The target is a pyruvate/ketoisovalerate oxidoreductase catalytic domain-containing protein from Eubacteriales: MKNTWRVILSGSGGQGIGVAGKILAEAAFLQEFNTAQSQTYGAGARGDLSQSGIIISSDDILFPLIERPDLLVILNNKSYERFASFLGSNGDGTVLIYDMDYAQPPKDKVNPQSLGFAVVNKAREIFSEKGACMVALGILTKLWIPLEKTNVQQAIQEAFPGKAGFQNIKCFEEGFKLAENYPL

The starting design is a 64-residue minibinder: DNVTPADVARAKAVMAAIFARMGIKVTKEQLRVVQDGDYVYVYRPDGDFVRRRVDLMRRLLRYA

Predicted complex (target, then binder):
Amino acid sequence: MKNTWRVILSGSGGQGIGVAGKILAEAAFLQEFNTAQSQTYGAGARGDLSQSGIIISSDDILFPLIERPDLLVILNNKSYERFASFLGSNGDGTVLIYDMDYAQPPKDKVNPQSLGFAVVNKAREIFSEKGACMVALGILTKLWIPLEKTNVQQAIQEAFPGKAGFQNIKCFEEGFKLAENYPL
Amino acid sequence: DNVTPADVARAKAVMAAIFARMGIKVTKEQLRVVQDGDYVYVYRPDGDFVRRRVDLMRRLLRYA
């Protein structure tokens, strides 16, 4: 049974990367997992690139940095060079999840485990690209990370009071639904 | 619960060693520890950070 998930979310600053990492960690904490989060703005790449790393484990997390992710979410094209060592033929043990419209991987960066979803467009359909990471969390929760939906919803509401909470929960739920129809 | 000055000093030492193992050049004196609610952040000078819940951090400091 898998007891540790190492997740990297990478995208632009307008996509809520840091807050999504906090929400993921908080949802896991509500189920008594240990968690650690790291936020990185990228060596050499400045401005709008944002990266959050989240470790979730039933074990103590003595080393809170991610050397190789299990799950890599890419929501913008600028991220691909940064993560080249985990992609394509080098991608054993890392599942790439990417936005199929705005972050299509170069051909040599895909492998049979790579999965594309309309993440950004689903969020825009609901309210804004700001919800893109909540769509991604829905996909991750359905396919890999054993979080209870109610705990994720609670973490979202704590982070976004009022209408924004409703909008972001809808993004999470629609991401979960996108993944329900995916044949693994 | 609030982090103590001893917690801060120990967290800086632990995190500097961890960063060194990753090839990240930073000294413990360059790190800044901030508590915000139930979370403790360890900042590097460039603004990158690691954070975890205060109760989890305290448990881990017992191992260091």
């Amino acid at each position: 049974m898998k007891n540790t998930w190492r997740v990297i979310l990478s995208g632009s600053g307008g996509q809520g990367i840091g807050v999504a990492g906090k929400i993921l960690a908080e949802a896991a904490f509500l189920q008594e997992f240990n968690t650690a989060q790291s936020q990185t703005y990228g060596a050499g790449a400045r401005g709008d690139l944002s990266q959050s790393g989240i470790i979730i484990s039933s074990d103590d997390i003595l080393f809170p940095l991610i050397e190789r992710p299990d799950l890599l979410v890419i929501l913008n094209n600028k991220s691909y060079e940064r993560f080249a060592s985990f992609l394509g033929s080098n991608g054993d043990g890392t599942v790439l999840i990417y936005d199929m419209d705005y972050a299509q991987p170069p051909k040599d960066k895909v492998n049979p485990q790579s999965l594309g979803f309309a993440v950004v467009n689903k969020a825009r359909e609901i309210f804004s690209e700001k919800g893109a990471c909540m769509v991604a969390l829905g996909i991750l929760t359905k396919l890999w990370i054993p979080l209870e939906k109610t705990n994720v919803q609670q973490a979202i509401q704590e982070a976004f009071p009022g209408k924004a909470g409703f909008q972001n929960i809808k993004c999470f739920e629609e991401g979960f639904k996108l993944a329900e129809n995916y044949p693994l | 619960d609030n982090v103590t000055p001893a917690d801060v000093a120990r967290a800086k030492a632990v995190m500097a060693a961890i960063f060194a193992r990753m090839g990240i050049k930073v000294t413990k004196e360059q790190l800044r520890v901030v508590q915000d609610g139930d979370y403790v952040y360890v900042y590097r000078p460039d603004g990158d950070f690691v954070r975890r819940r205060v109760d989890l951090m305290r448990r881990l400091l017992r191992y260091a």

The site centres on a target strand, Asn34 to Tyr41, flanked by a helix bearing Lys22, Glu26 and Phe29 and a largely hydrophobic loop from Asp60 to Glu67. The binder's third strand pairs with the target strand, and its two helices meet the loop. Nothing here was measured: structures and outcomes alike are computed predictions. Each design adds a mutation to the best one so far, the incumbent.

The first mutation is Gly47Glu, in the binder's third strand, where the glycine only grazes target Tyr41. The variant's predicted affinity is far lower than the incumbent's. No reliable bound arrangement emerges, so contacts cannot explain the loss. Glycine may allow a backbone shape or a close approach that glutamate cannot.

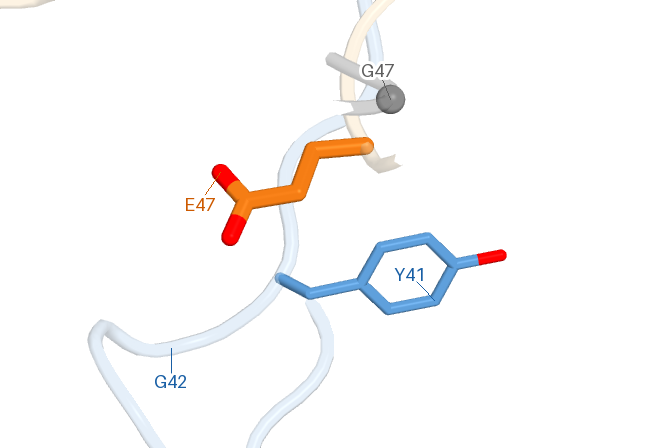
Gly47Glu beside target Tyr41 and Gly42, with the old residue in gray, the new one in orange and the target's residues in blue. Here and below, any dashes link polar atoms that lie close in one sampled model; the discussion ignores those that don't recur across predictions.

Phe19Val shrinks a side chain in the binder's first helix that rests on target Leu65. With this mutation, the modelled complex seems about as tightly bound, and the incumbent stays. Valine scarcely reaches Leu65, and binder Met15 loses target Pro64, so some thinning of this hydrophobic patch is apparently tolerable.

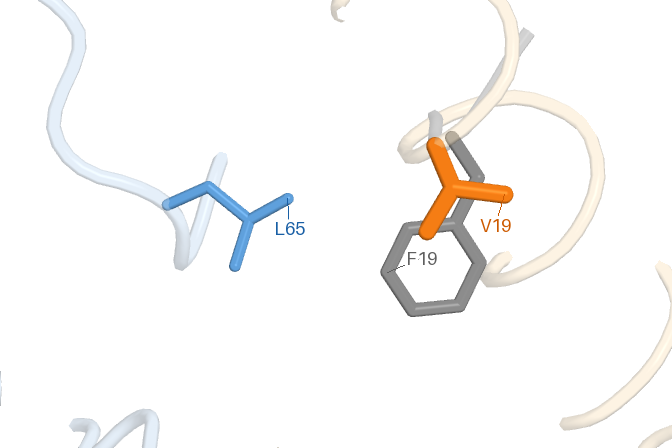
Phe19Val, shown with target Leu65.

Arg53Met alters a third-strand arginine that forms a salt bridge with target Glu26 and lies against target Phe29. In its presence, predicted binding appears greatly diminished, and the binder cannot be placed with confidence. Methionine keeps a long, flexible chain, which suggests that the charged tip of arginine is what is missed.

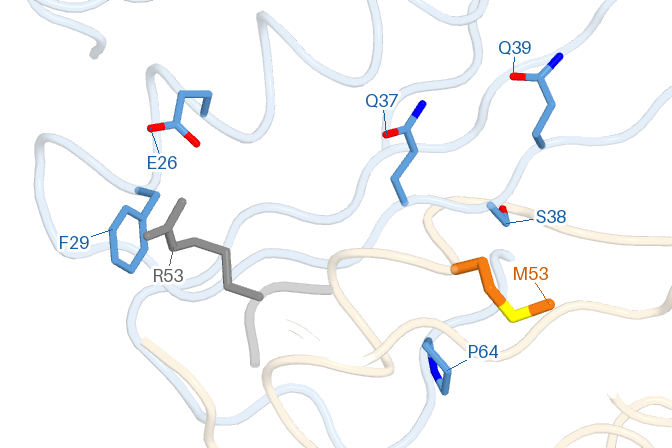
Arg53Met laid onto the incumbent's pose, among target residues including Glu26, Phe29 and Gln37.

Arg53Ala cuts the same arginine, the partner of target Glu26 and Phe29, back to a methyl group. Set against the incumbent, its computed binding is far inferior. The docking is again uncertain, but an alanine could supply neither the charge nor much of the packing.

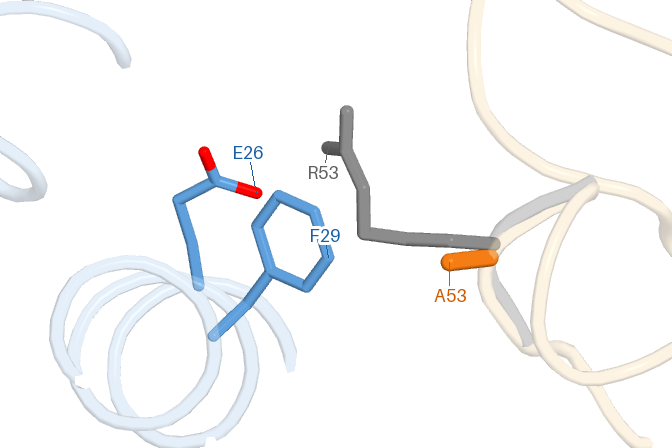
Arg53Ala superposed on the incumbent's pose, with target Glu26 and Phe29.

Arg51Trp lies on the same strand. Binder Arg51 makes backbone and side-chain hydrogen bonds with target Gln37, and leans on target Lys22 despite their like charges. The mutation is predicted to undermine the interaction. The binder shifts, leaving the tryptophan just brushing target Pro64. Binder Asp48 gives up target Thr40 and Tyr41, while binder Asp46 and Asp48 form new backbone bonds to target Tyr41 and Gln39, respectively. The bulky ring probably does not fit the original strand pairing.

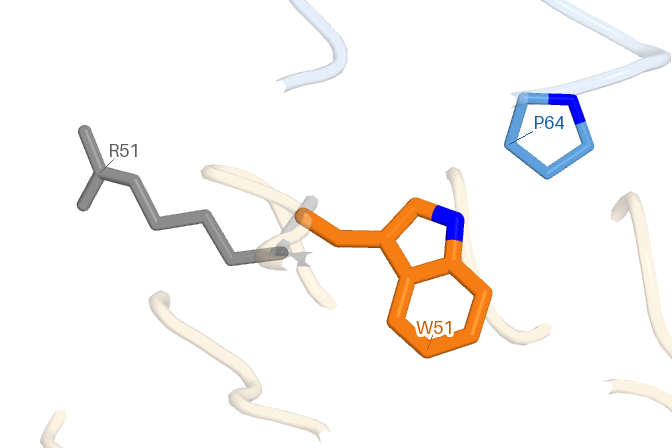
Arg51Trp near target Pro64, with the old binder laid onto the new pose.

Phe19Ile puts a branched aliphatic chain in place of the ring that touches target Leu65. The variant's affinity is expected to be lower than the incumbent's. Isoleucine makes no lasting target contact, and binder Met15 moves from target Pro64 to Leu65, which binder Val50 now also touches. This repacking may be unfavorable, though the contacts do not really explain why isoleucine fares worse than valine.

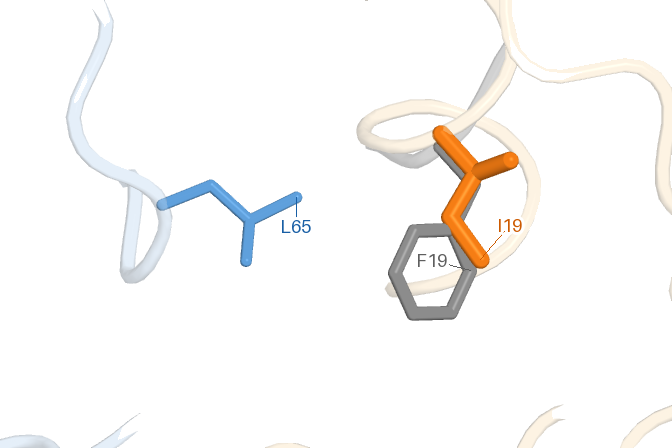
Phe19Ile, shown with target Leu65.

Arg53Phe places an aromatic ring where arginine meets target Glu26 and Phe29. With it, the modelled complex seems much more loosely bound and has no well-defined geometry. A ring might in principle stack on Phe29, but flexible, small and aromatic replacements have now all fared badly, and their shared lack of a charged, hydrogen-bonding tip is the likeliest cause.

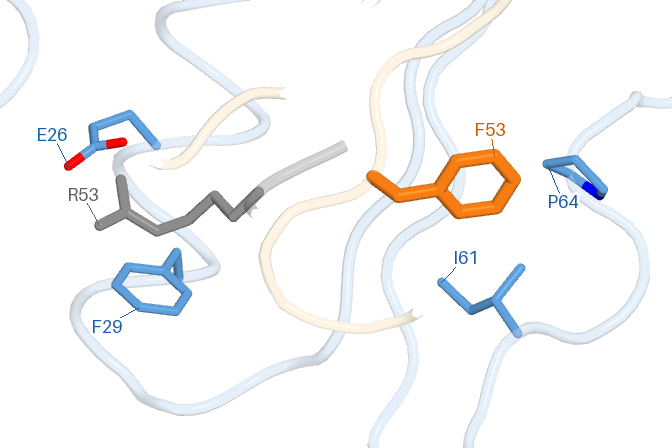
Arg53Phe laid onto the incumbent's pose, with target Glu26, Phe29, Ile61 and Pro64.

Asp48Lys reverses a charge in the third strand, where the aspartate sits against target Thr40 and hydrogen bonds to the backbone of target Tyr41. With lysine present, computed binding appears sharply diminished. There is no trustworthy pose to inspect. A carboxylate can accept a hydrogen bond from a backbone amide and lysine's side chain cannot, so this end of the strand plausibly loses its anchor.

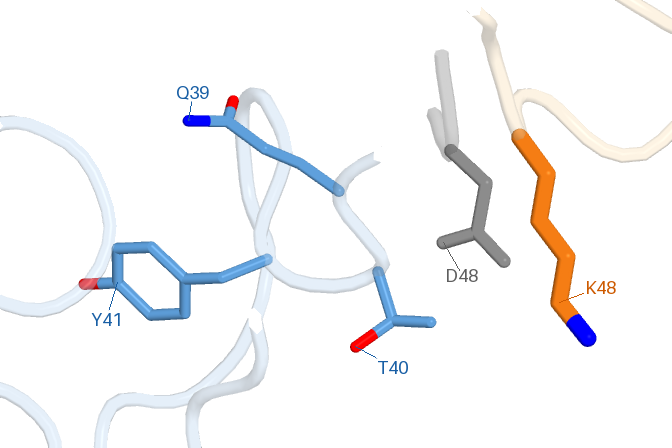
Asp48Lys alongside target Gln39, Thr40 and Tyr41.

Leu60Met is in the binder's second helix, where the leucine lies against target Asp60. Compared with the incumbent, this design has superior predicted binding, and it takes over. The methionine contacts target Leu62 and Pro64, while binder Arg52 loses its own contact with that proline. A longer, unbranched chain seems able to reach nonpolar partners that suit it better than an aspartate does.

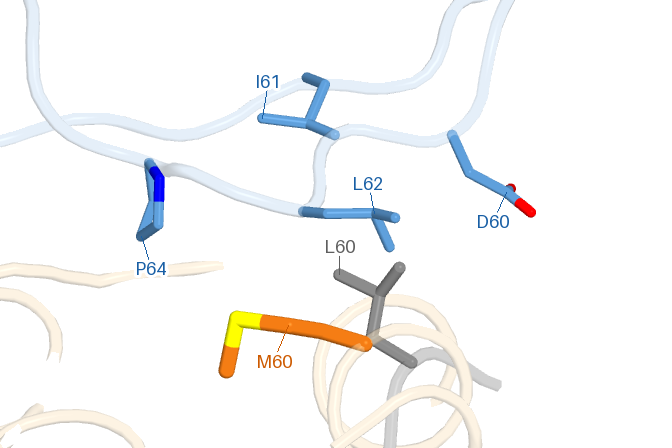
Leu60Met with target Asp60, Ile61, Leu62 and Pro64.

On this Met60 background, Tyr39His changes a second-strand residue that hydrogen bonds to target Glu26. The predicted interaction is essentially undisturbed, and the mutation is not kept. Histidine has no persistent target contact, and binder Arg51 loses its side-chain bond to target Gln37, but binder Arg52 and Leu56 pick up target Pro64 and Ile61, respectively. Either the lost bonds matter little or the added packing offsets them.

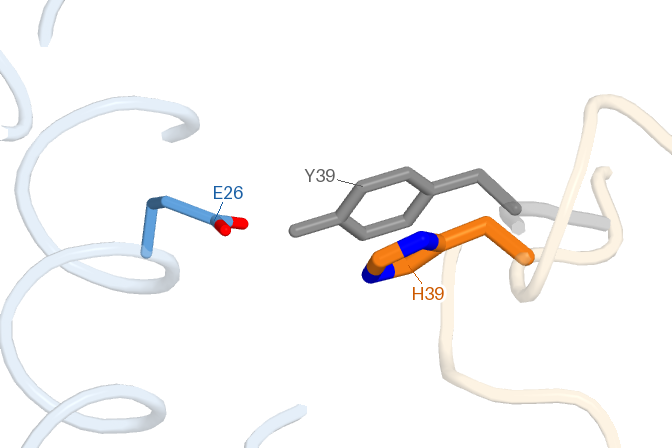
Tyr39His, shown with target Glu26.

Asp48Val puts a good strand former in place of the aspartate that engages target Thr40 and the Tyr41 backbone. Its modelled affinity is far below the incumbent's. Valine only skims target Gln39, Thr40 and Tyr41. Like lysine, it has no side-chain acceptor, which strengthens the case that the aspartate's hydrogen bond matters.

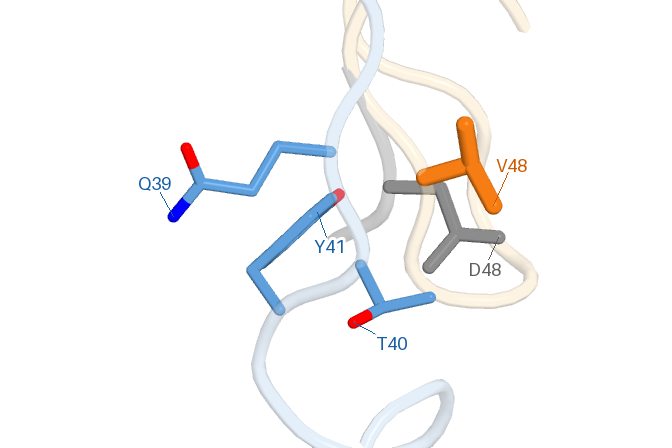
Asp48Val alongside target Gln39, Thr40 and Tyr41.

Arg51Lys keeps the charge of the arginine that touches target Lys22 and hydrogen bonds to target Gln37. With lysine, the complex is predicted to be more loosely bound. The backbone bond and packing with Gln37 survive, but the side-chain bond and the Lys22 contact go. Binder Arg53 also loses its salt bridge to target Glu26, and binder Met60 leaves target Pro64. Since Tyr39His sheds the same Gln37 bond harmlessly, the wider disturbance is the likelier cause.

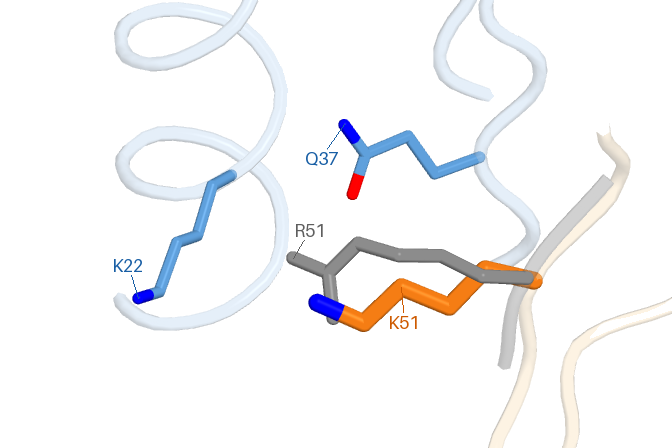
Arg51Lys with target Lys22 and Gln37.

Ile18Phe enlarges a first-helix residue that lies across target Phe63, Pro64 and Leu65. In its presence, modelled binding appears enhanced, so Phe18 joins Met60 in the incumbent. The ring covers target Leu62, Phe63 and Pro64. Its broad face probably fits this hydrophobic loop better, enough to outweigh a lost hydrogen bond between binder Tyr63 and target Asp60.

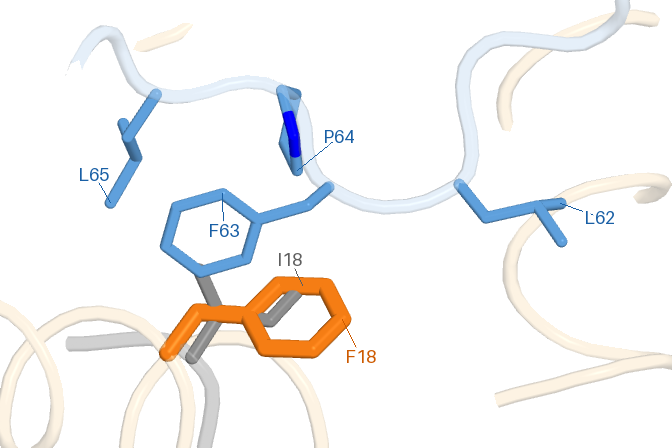
Ile18Phe with target Leu62, Phe63, Pro64 and Leu65.

Ala64His changes the binder's C-terminal residue, which has no regular contact with the target. Set against the incumbent, its computed binding is practically indistinguishable, and alanine stays. The histidine hydrogen bonds to the backbone of target Leu62, and binder Tyr63 regains its bond to target Asp60. Such bonds near a chain end may gain little over those made with water.

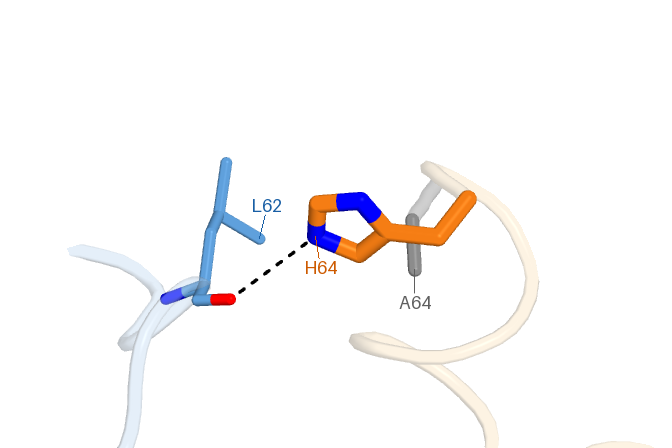
Ala64His, shown with target Leu62.

Phe19Asn swaps the ring resting on target Leu65 for a small polar amide. The mutation severely undermines the predicted interaction. Asparagine finds no stable partner on the target, binder Met15 and Phe18 slide from target Pro64 to Leu65, and binder Met22 loses target Phe63. Given that the small valine was tolerated, albeit in an earlier background, polarity rather than size alone probably unsettles this helix face.

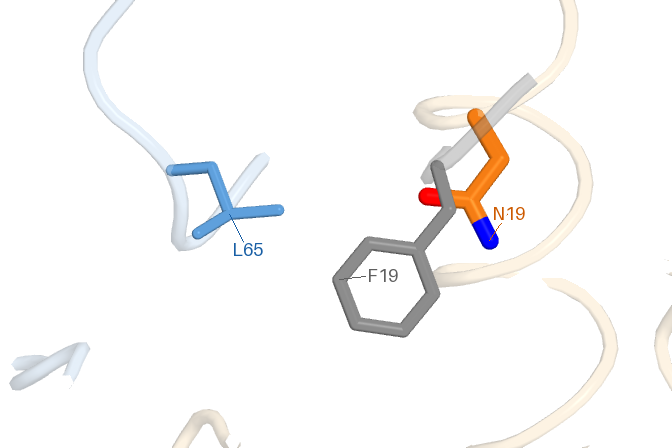
Phe19Asn, shown with target Leu65.

Arg52Met replaces a third-strand arginine that hydrogen bonds to the backbones of target Thr35 and Ile61 and touches target Ala36 and Ile61. The variant's predicted affinity is higher than the incumbent's, and the mutation is kept. Methionine gives up those bonds and settles against target Ala36 and Pro64, while binder Leu56 gains target Ile61 and binder Arg51 loses its side-chain bond to target Gln37. This nonpolar niche likely suits a neutral chain better than a partly buried charge.

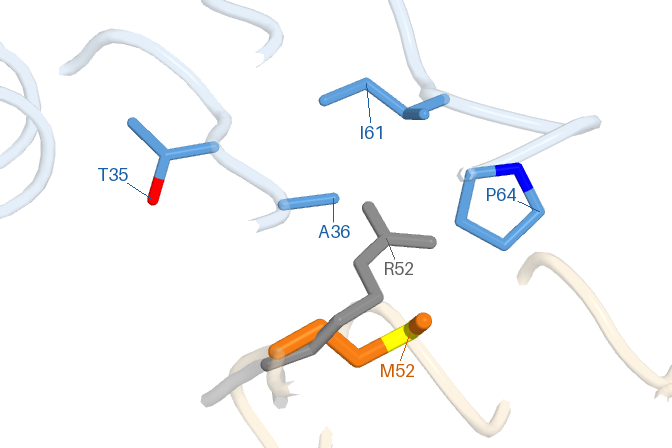
Arg52Met with target Thr35, Ala36, Ile61 and Pro64.

The best design overall carries Ile18Phe, Arg52Met and Leu60Met, and is predicted to bind far better than the start, with a confidently modelled interface: DNVTPADVARAKAVMAAFFARMGIKVTKEQLRVVQDGDYVYVYRPDGDFVRMRVDLMRRMLRYA

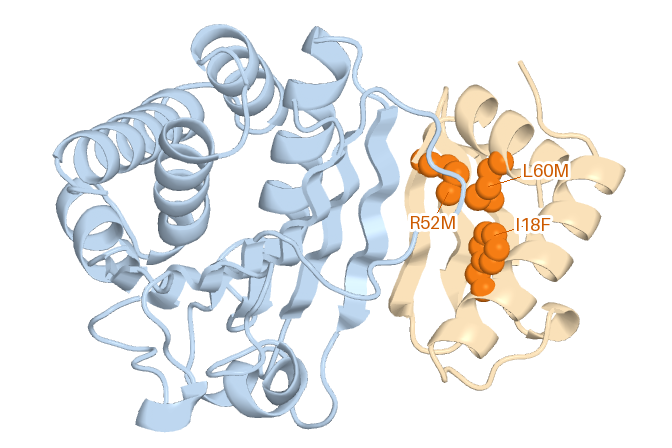
The whole final complex, with the target pale blue, the binder pale orange and the side chains changed by Ile18Phe, Arg52Met and Leu60Met as orange spheres.

The predictions favor a binder that pairs a strand with the target and surrounds the neighbouring loop with hydrophobic side chains. Binder Phe49 and Arg51 supply the backbone bonds to target Gln39 and Gln37. Binder Met15, Phe18, Val50, Met52 and Met60 converge on target Pro64, with an aromatic ring preferred at 18 and flexible methionines at 52 and 60. Binder position 19, facing target Leu65, does best with phenylalanine or valine; isoleucine is poorer and asparagine much poorer.

Along the binder's pairing strand, the predictions favor keeping glycine at 47, aspartate at 48 for the target's Tyr41 backbone, and arginine at 51 and 53, although in the final model Arg53 retains target Phe29 without a clear salt bridge to Glu26. They argue against glutamate at 47, side chains lacking an acceptor at 48, tryptophan or even lysine at 51, and nonpolar residues at 53. Peripheral hydrogen bonds, such as those from binder positions 39 and 64, make little difference to predicted binding.